A surface that mixes carboxylates, glutamine amides and aromatic rings poses an awkward chemical problem. Covering the rings is favorable, but any polar group buried along with them loses its water and needs a new partner. That was the challenge at a largely helical site on a molybdenum metabolism regulator from Bacillaceae, and the binder facing it was a nanobody. All structures and effects described here came from computational prediction and may not reflect real binding.

The target, possibly one domain of the full protein: MNKQQFWQLIEQSNKQEEPIEWLTETLAQKEVAEIVDLEYYFQTFQQESYQSRLWAAAYLLMDGCSDDTFDYFCGWLIIQGEETFHKVLESPEYLAAYITEENLGEEGYPQNEELLTAGFDACTLKKTGDIK

The starting nanobody: QVQLVETGGGLVQPGGSLKLSCAASGSITDFKATGWYRQAPGKQRELVATMNRGDYTFSEDSVKGRFTISRDNAKNTVYLQMNSLKPEDTAVYYCNALSMDDGLKDYWGQGTQVTVSS

Modelled complex:
Amino acid sequence: MNKQQFWQLIEQSNKQEEPIEWLTETLAQKEVAEIVDLEYYFQTFQQESYQSRLWAAAYLLMDGCSDDTFDYFCGWLIIQGEETFHKVLESPEYLAAYITEENLGEEGYPQNEELLTAGFDACTLKKTGDIK
Amino acid sequence: QVQLVETGGGLVQPGGSLKLSCAASGSITDFKATGWYRQAPGKQRELVATMNRGDYTFSEDSVKGRFTISRDNAKNTVYLQMNSLKPEDTAVYYCNALSMDDGLKDYWGQGTQVTVSS
Repeated sequence: MNKQQFWQLIEQSNKQEEPIEWLTETLAQKEVAEIVDLEYYFQTFQQESYQSRLWAAAYLLMDGCSDDTFDYFCGWLIIQGEETFHKVLESPEYLAAYITEENLGEEGYPQNEELLTAGFDACTLKKTGDIK
Repeated sequence: QVQLVETGGGLVQPGGSLKLSCAASGSITDFKATGWYRQAPGKQRELVATMNRGDYTFSEDSVKGRFTISRDNAKNTVYLQMNSLKPEDTAVYYCNALSMDDGLKDYWGQGTQVTVSS
């Protein structure tokens, strides 16, 4: 899996009713090496988002921000897709026009914890046939 | 308070190499991320490369394959190995550390000039 294929998979997941569940099930059908590549790209883009301007935006949007909830914000941002991810990194003010109540994660915050574990969950599903 | 001190900048010919160092006054493993930004004349400061506590790294596309970020935790030092330097790499390079314990606070060094000129 290369960088473009990573983003294509993310964008395909956004077309699903349950993006992360679909992503996990789709990854579970791939070779372990491809799942490892997805984890690598996810970690790489999450690392790119570790900037003070994004941290400040997350703090304002979530009425505070811990180390963990910032990672969930980064996961939410990545799942929005390549174009939104880069626009926000270039100008976090873009979030003011982008965010709606419909595109927020659980509990009405821009957070996605499930993406952080999608590679692990896919490996578990592949091995056992059950994530739960 | 954490202080960051950059060294290793200078004048180099195209195709040359430099290794930047950023010495921190505190433990670099306490930061969520450490890394390098650069600011060219007339441009905004841009991210070059970062790494987290788990050794995951990011490098911008224009420097991938040429620049490598690394660290020595015992010396509290972050490095940027810059190879195959181009005139477009000419900038002031800044060390940055993103604090997880101070909320939204980050720390910046004073910068080191890198000039790539024939």

Numbering runs sequentially along each chain, not by an antibody scheme, and residues belong to the binder unless assigned to the target.

In the starting model, Lys32 of CDR1 formed salt bridges with target Asp67 and Asp71. In CDR2, Arg53 also paired with target Asp67, while Thr50 and Asn52 hydrogen-bonded to target Gln47. CDR3 rested against the patch around target Tyr50 and Trp55. Each mutant was built from the best design so far, the parent, and compared with it.

T57I and L98I on the binder sent predicted binding far below the parent's. In CDR2, Thr57 had only grazed target Thr44 and Gln47, while Leu98 in CDR3 had rested on target Tyr50 and Ser52. Isoleucine removed a hydroxyl at one position and moved a branch toward the backbone at the other, but the mutant had no reliable pose to show what mattered. It was discarded.

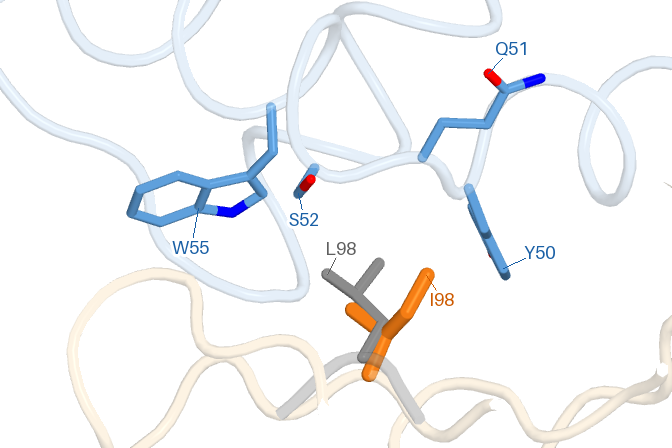
L98I beside target Tyr50, Gln51, Ser52 and Trp55, with the old side chain gray, the new one orange and target residues blue. Only one of the repeated predictions is pictured each time, with dashes for its possible hydrogen bonds; the text counts only contacts that most of the models share.

Once L98I and L104F were made in CDR3, the predicted interaction was strengthened. Leu104 had touched target Trp55 and Ala56, whereas Phe104 spread across target Tyr50, Gln51, Ser52 and Trp55. Ile98 only brushed target Tyr50. A broad ring plausibly suited this aromatic patch, though neither substitution was tested alone. The pose also shifted: Asn52 moved its hydrogen bond from target Gln47 to Gln43, and framework Asp61 lost its salt bridge to target Lys3. This mutant became the parent.

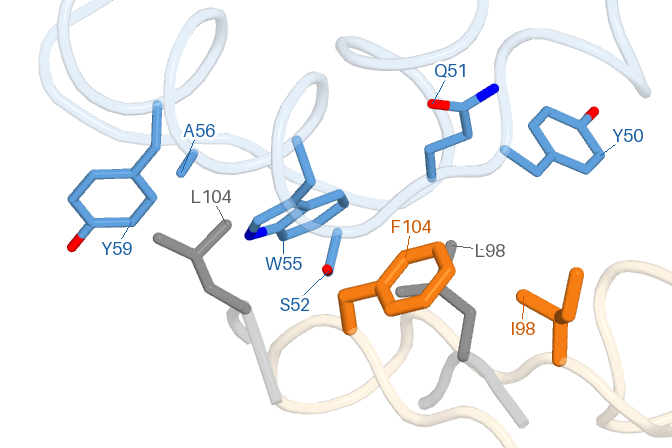
L104F and L98I near target Tyr50, Gln51, Ser52, Trp55 and Ala56.

Against the target, the R53L, F58V and F104Y mutant was predicted to perform far worse than the parent. Leucine could not replace the salt bridge from Arg53 to target Asp67, and valine offered less surface where Phe58 had met target Tyr40 and Thr44. Tyr104 added a hydroxyl to a ring that had lain on the aromatic patch. With no dependable pose, the cost could not be divided among them.

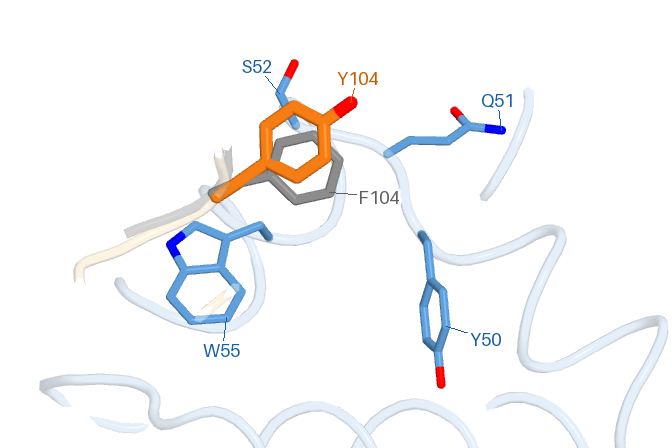
F104Y laid onto the parent's pose, with target Tyr50, Gln51, Ser52 and Trp55.

T50I, N52D and Y56I in CDR2 brought predicted binding sharply down. Thr50 and Asn52 had hydrogen-bonded to target Gln47 and Gln43, respectively, and Tyr56 had leaned on target Glu39 and Gln43. The mutant could not be placed with confidence, perhaps because it gave up hydrogen-bond donors and a ring while bringing negative charge to an acidic surface.

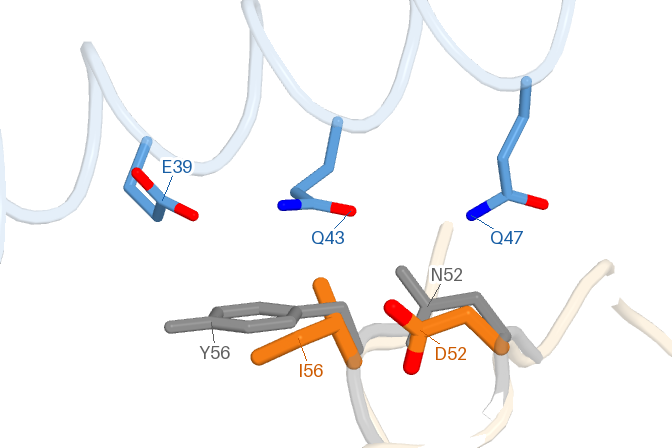
Y56I and N52D laid onto the parent's pose, with target Glu39, Gln43 and Gln47.

Once R53L, Y56R and F104R were made, the modelled interaction was severely undermined, and no convincing pose remained. Arg56 might in principle have paired with target Glu39. However, the mutant had surrendered the Arg53 bridge to target Asp67 and two contacting rings, which suggests that positive charge elsewhere was not enough to replace them.

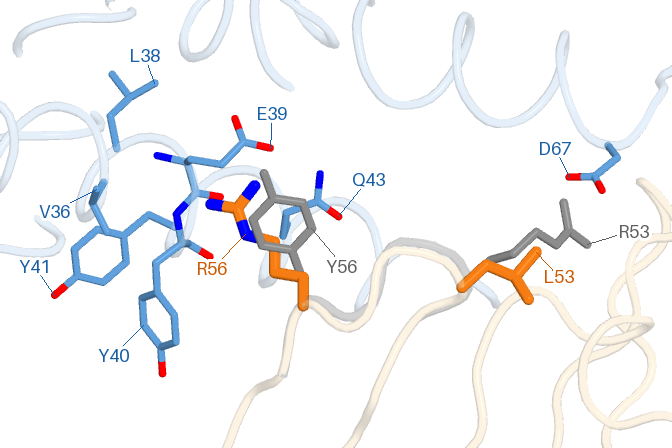
Y56R and R53L overlaid on the parent's pose, near target Glu39, Tyr40, Gln43 and Asp67.

Against the target, the T57I, F58M and M100T mutant was predicted to perform better than the parent. In CDR3, Thr100 gave up methionine's contact with target Tyr50 but stayed against target Trp55 and Phe70 and added a hydrogen bond to target Asp67. With a methyl and a hydroxyl, threonine seemed well matched to this boundary between rings and acid. In CDR2, Ile57 gained a backbone hydrogen bond with target Tyr40, and flexible Met58 lay along target Thr44, Gln47 and Glu48.

All three were carried forward, despite some lost packing in CDR1. The new parent thus held both T57I and L98I, the pair that had fared badly at first, so their effect apparently depended on the surrounding sequence.

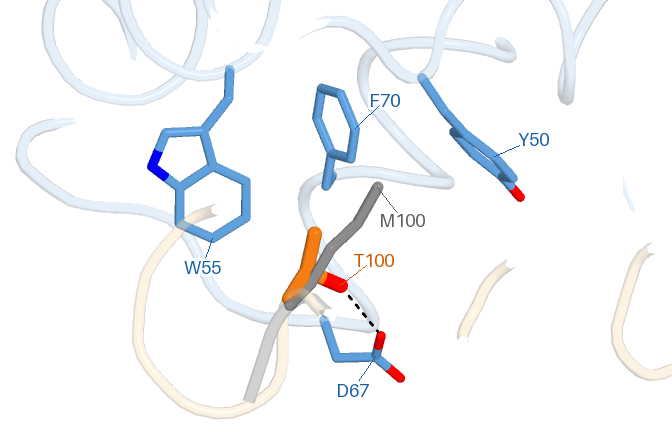
M100T among target Tyr50, Trp55, Asp67 and Phe70.

N52D, R53N and T100V on the binder lowered predicted binding steeply and left the pose uncertain. Asn53 lacked the charge, and Val100 the hydroxyl, that had engaged target Asp67. Asp52 put a carboxylate where an amide had hydrogen-bonded to target Gln43. Two of these swaps nearly preserved shape, making lost polar pairing a reasonable suspect.

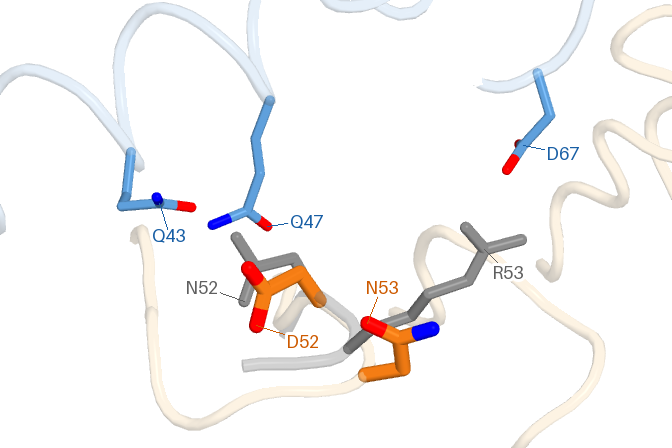
N52D and R53N laid onto the parent's pose, with target Gln43, Gln47 and Asp67.

Once M58Y and T100G were made, the predicted interaction was greatly weakened. Glycine left no side chain to cover target Trp55 and Phe70 or reach target Asp67. A rigid tyrosine may also have fitted poorly where methionine had followed target Thr44, Gln47 and Glu48, although no trustworthy pose emerged to confirm either idea.

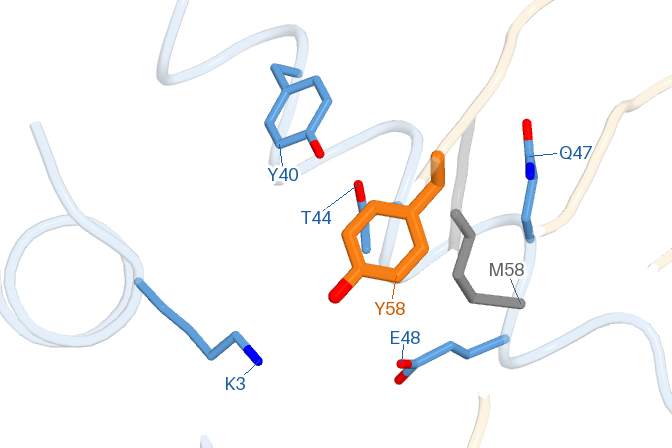
M58Y near target Tyr40, Thr44, Gln47 and Glu48.

Against the target, the K32Y and Y56F mutant was expected to perform far worse than the parent. Lys32 had done two jobs, laying its hydrocarbon stem against target Tyr50 and Phe70 and offering its charge to target Asp67 and Asp71. Tyrosine could not supply that charge. This was a likely cause, but Tyr56 also lost its hydroxyl beside target Glu39, Tyr40 and Gln43, and the mutant's placement was unresolved.

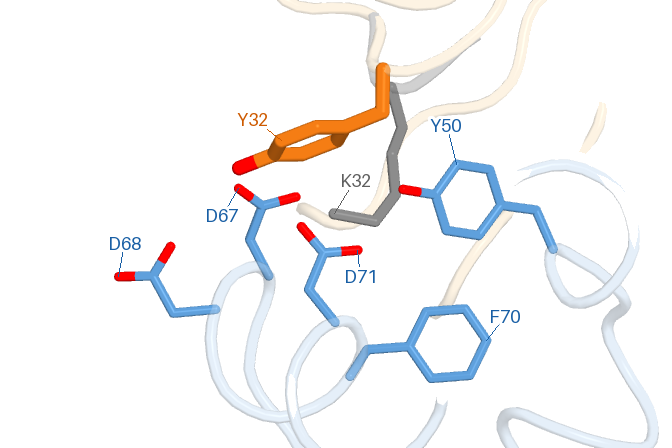
K32Y overlaid on the parent's pose, with target Tyr50, Asp67, Phe70 and Asp71.

T29S, T34L and G54R on the binder raised predicted binding above the parent's. Gly54 in CDR2 had made no lasting contact, whereas Arg54 reached target Glu39 and formed a salt bridge. Meanwhile, Met58 lost touch with target Gln47. The new charge pair was the most visible explanation, but CDR1 positions 29 and 34, which had no steady target contact before or after, could have helped indirectly. All three substitutions passed into the new parent.

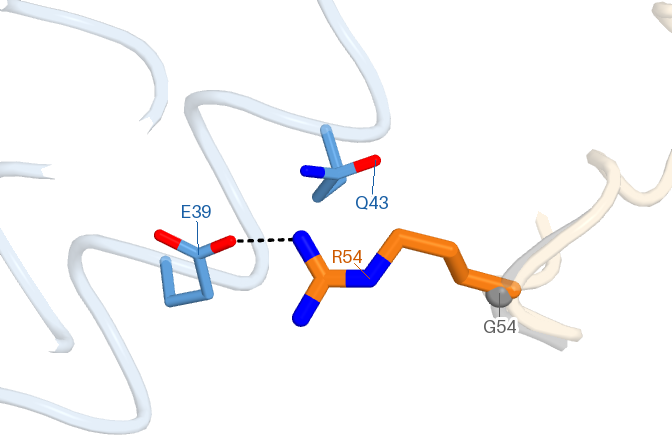
G54R beside target Glu39 and Gln43.

Once T50S, N52L and D101K were made, the computed interaction was badly undermined. Asp101 in CDR3 had sat close to the like charge of target Asp67, so lysine looked chemically reasonable, and Thr50 had only skimmed target Gln47. Leucine, however, removed the amide of Asn52, which had hydrogen-bonded to target Gln43. That loss may have outweighed any electrostatic relief, though there was no reliable pose to inspect.

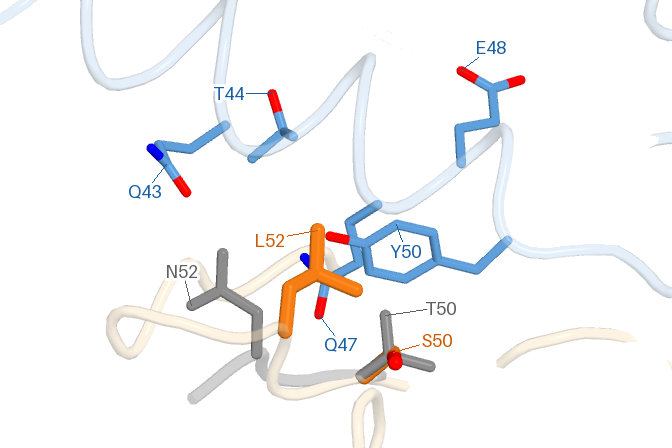
N52L and T50S laid onto the parent's pose, near target Gln43, Gln47 and Tyr50.

Against the target, the R53L and I98V mutant performed far worse than the parent in the prediction. Val98 brushed target Tyr50 much as isoleucine had, but Leu53 lost the salt bridge to target Asp67 and found no replacement. Lys32 also lost its hydrogen bond to the backbone of that aspartate and its contact with target Phe70. Arg53 may therefore have helped to seat its neighbors, although a contribution from I98V could not be excluded.

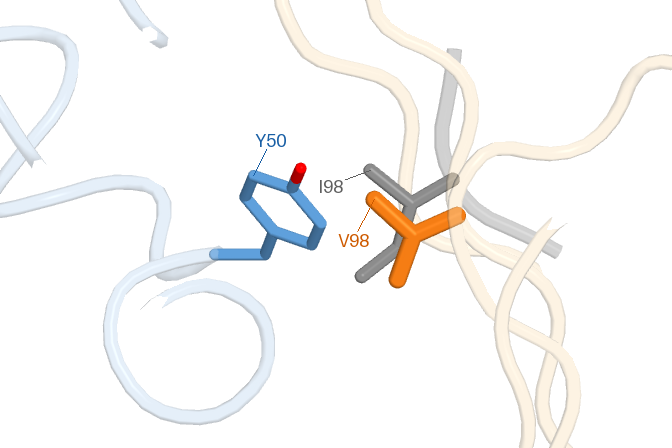
I98V beside target Tyr50.

N52L, R53K and Y56P in CDR2 cut predicted binding heavily, with no credible pose remaining. Lysine kept the charge that had faced target Asp67, but with shorter reach. Leucine again removed the amide partner of target Gln43, and proline replaced the ring lying on target Glu39, Tyr40 and Gln43, possibly distorting the loop as well.

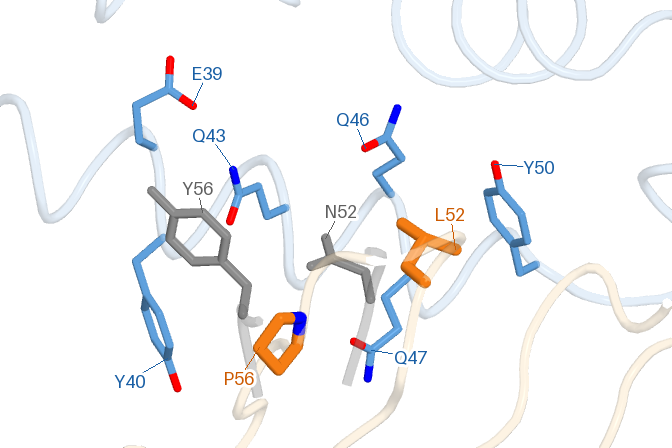
N52L and Y56P near target Glu39, Tyr40, Gln43 and Gln47.

Once K32R, R54P and I98M were made, the predicted interaction was much weaker than the parent's. Proline removed the charge that had paired with target Glu39, and arginine's wider head may not have fitted where Lys32 had met target Asp67 and Asp71. Ile98 had made only glancing contact with target Tyr50. Without a dependable pose, the cause remained open.

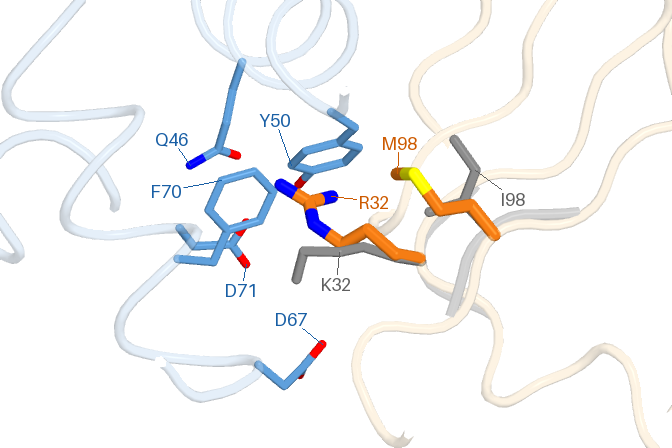
K32R and I98M overlaid on the parent's pose, with target Tyr50, Asp67, Phe70 and Asp71.

Against the target, the M51L, Y56E and T100I mutant was predicted to perform far worse than the parent. The pose shifted, and Leu51 lacked the backbone hydrogen bond that Met51 had made to target Gln47. Glu56 kept none of tyrosine's contacts, perhaps repelled by target Glu39, and Asn52 lost its bonds to target Gln43 and Gln47. Ile100 still touched target Trp55 but no longer engaged target Phe70 or Asp67.

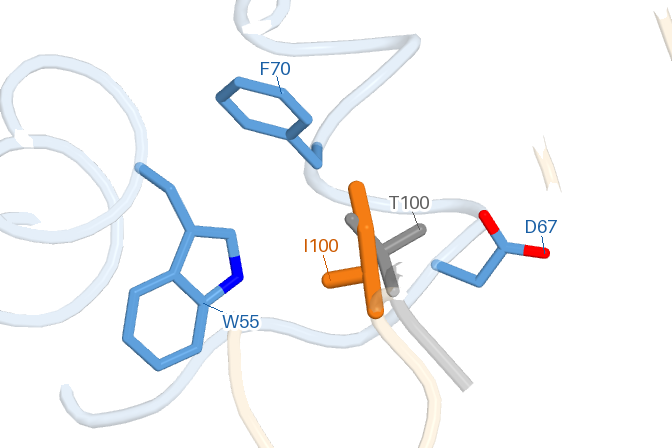
T100I among target Trp55, Asp67 and Phe70.

R54S, I98Q and G103L on the binder drove predicted binding far down and left no convincing placement. Serine could not form the salt bridge to target Glu39. In CDR3, Ile98 and Gly103 had only grazed target Tyr50 and Trp55, respectively, so their contacts explained little, though added polarity and bulk might have disturbed the loop.

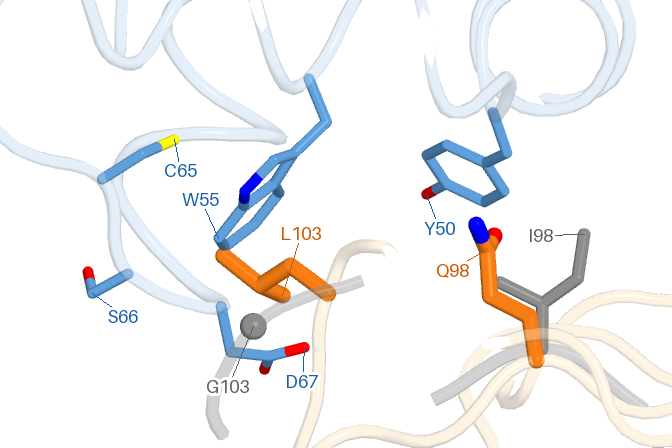
I98Q and G103L laid onto the parent's pose, near target Tyr50, Trp55 and Asp67.

The best design overall was therefore the parent that emerged with T29S, T34L and G54R, which also carried T57I, F58M, L98I, M100T and L104F. Its predicted binding was far better than the starting nanobody's, and its interface was modelled with confidence.

Its sequence: QVQLVETGGGLVQPGGSLKLSCAASGSISDFKALGWYRQAPGKQRELVATMNRRDYIMSEDSVKGRFTISRDNAKNTVYLQMNSLKPEDTAVYYCNAISTDDGFKDYWGQGTQVTVSS

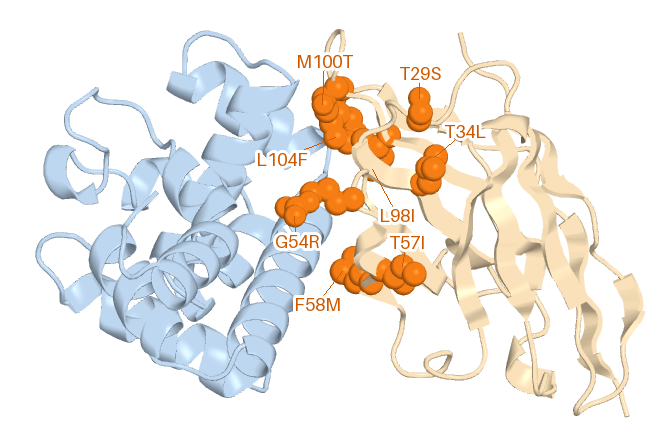
The final complex, with the target pale blue, the binder pale orange and side chains that differ from the start as orange spheres.

Taken together, the predictions favored positive charges placed where they could reach the target's acids: Lys32 at target Asp67 and Asp71, Arg53 at target Asp67, and Arg54 at target Glu39. They favored broad rings at Phe104, over the target's Tyr50 and Trp55 patch, and at Tyr56, along the helix bearing target Tyr40. Small, neutral polar side chains completed the fit, with Asn52 bonding to target Gln43 and Thr100 serving both target Asp67 and the nearby rings. Flexible Met58 and backbone hydrogen bonds involving target Tyr40 and Gln47 helped hold CDR2 along the helix.

Most of the evidence came from grouped substitutions, so the warnings are patterns and not verdicts on single residues. The predictions disfavored mutants that removed those positive charges, replaced Asn52 with an acid or a hydrocarbon, changed Tyr56 or Phe104, or took the hydroxyl from Thr100. What they favored at this site was a binder that covered the rings while giving the neighboring acids and amides a partner.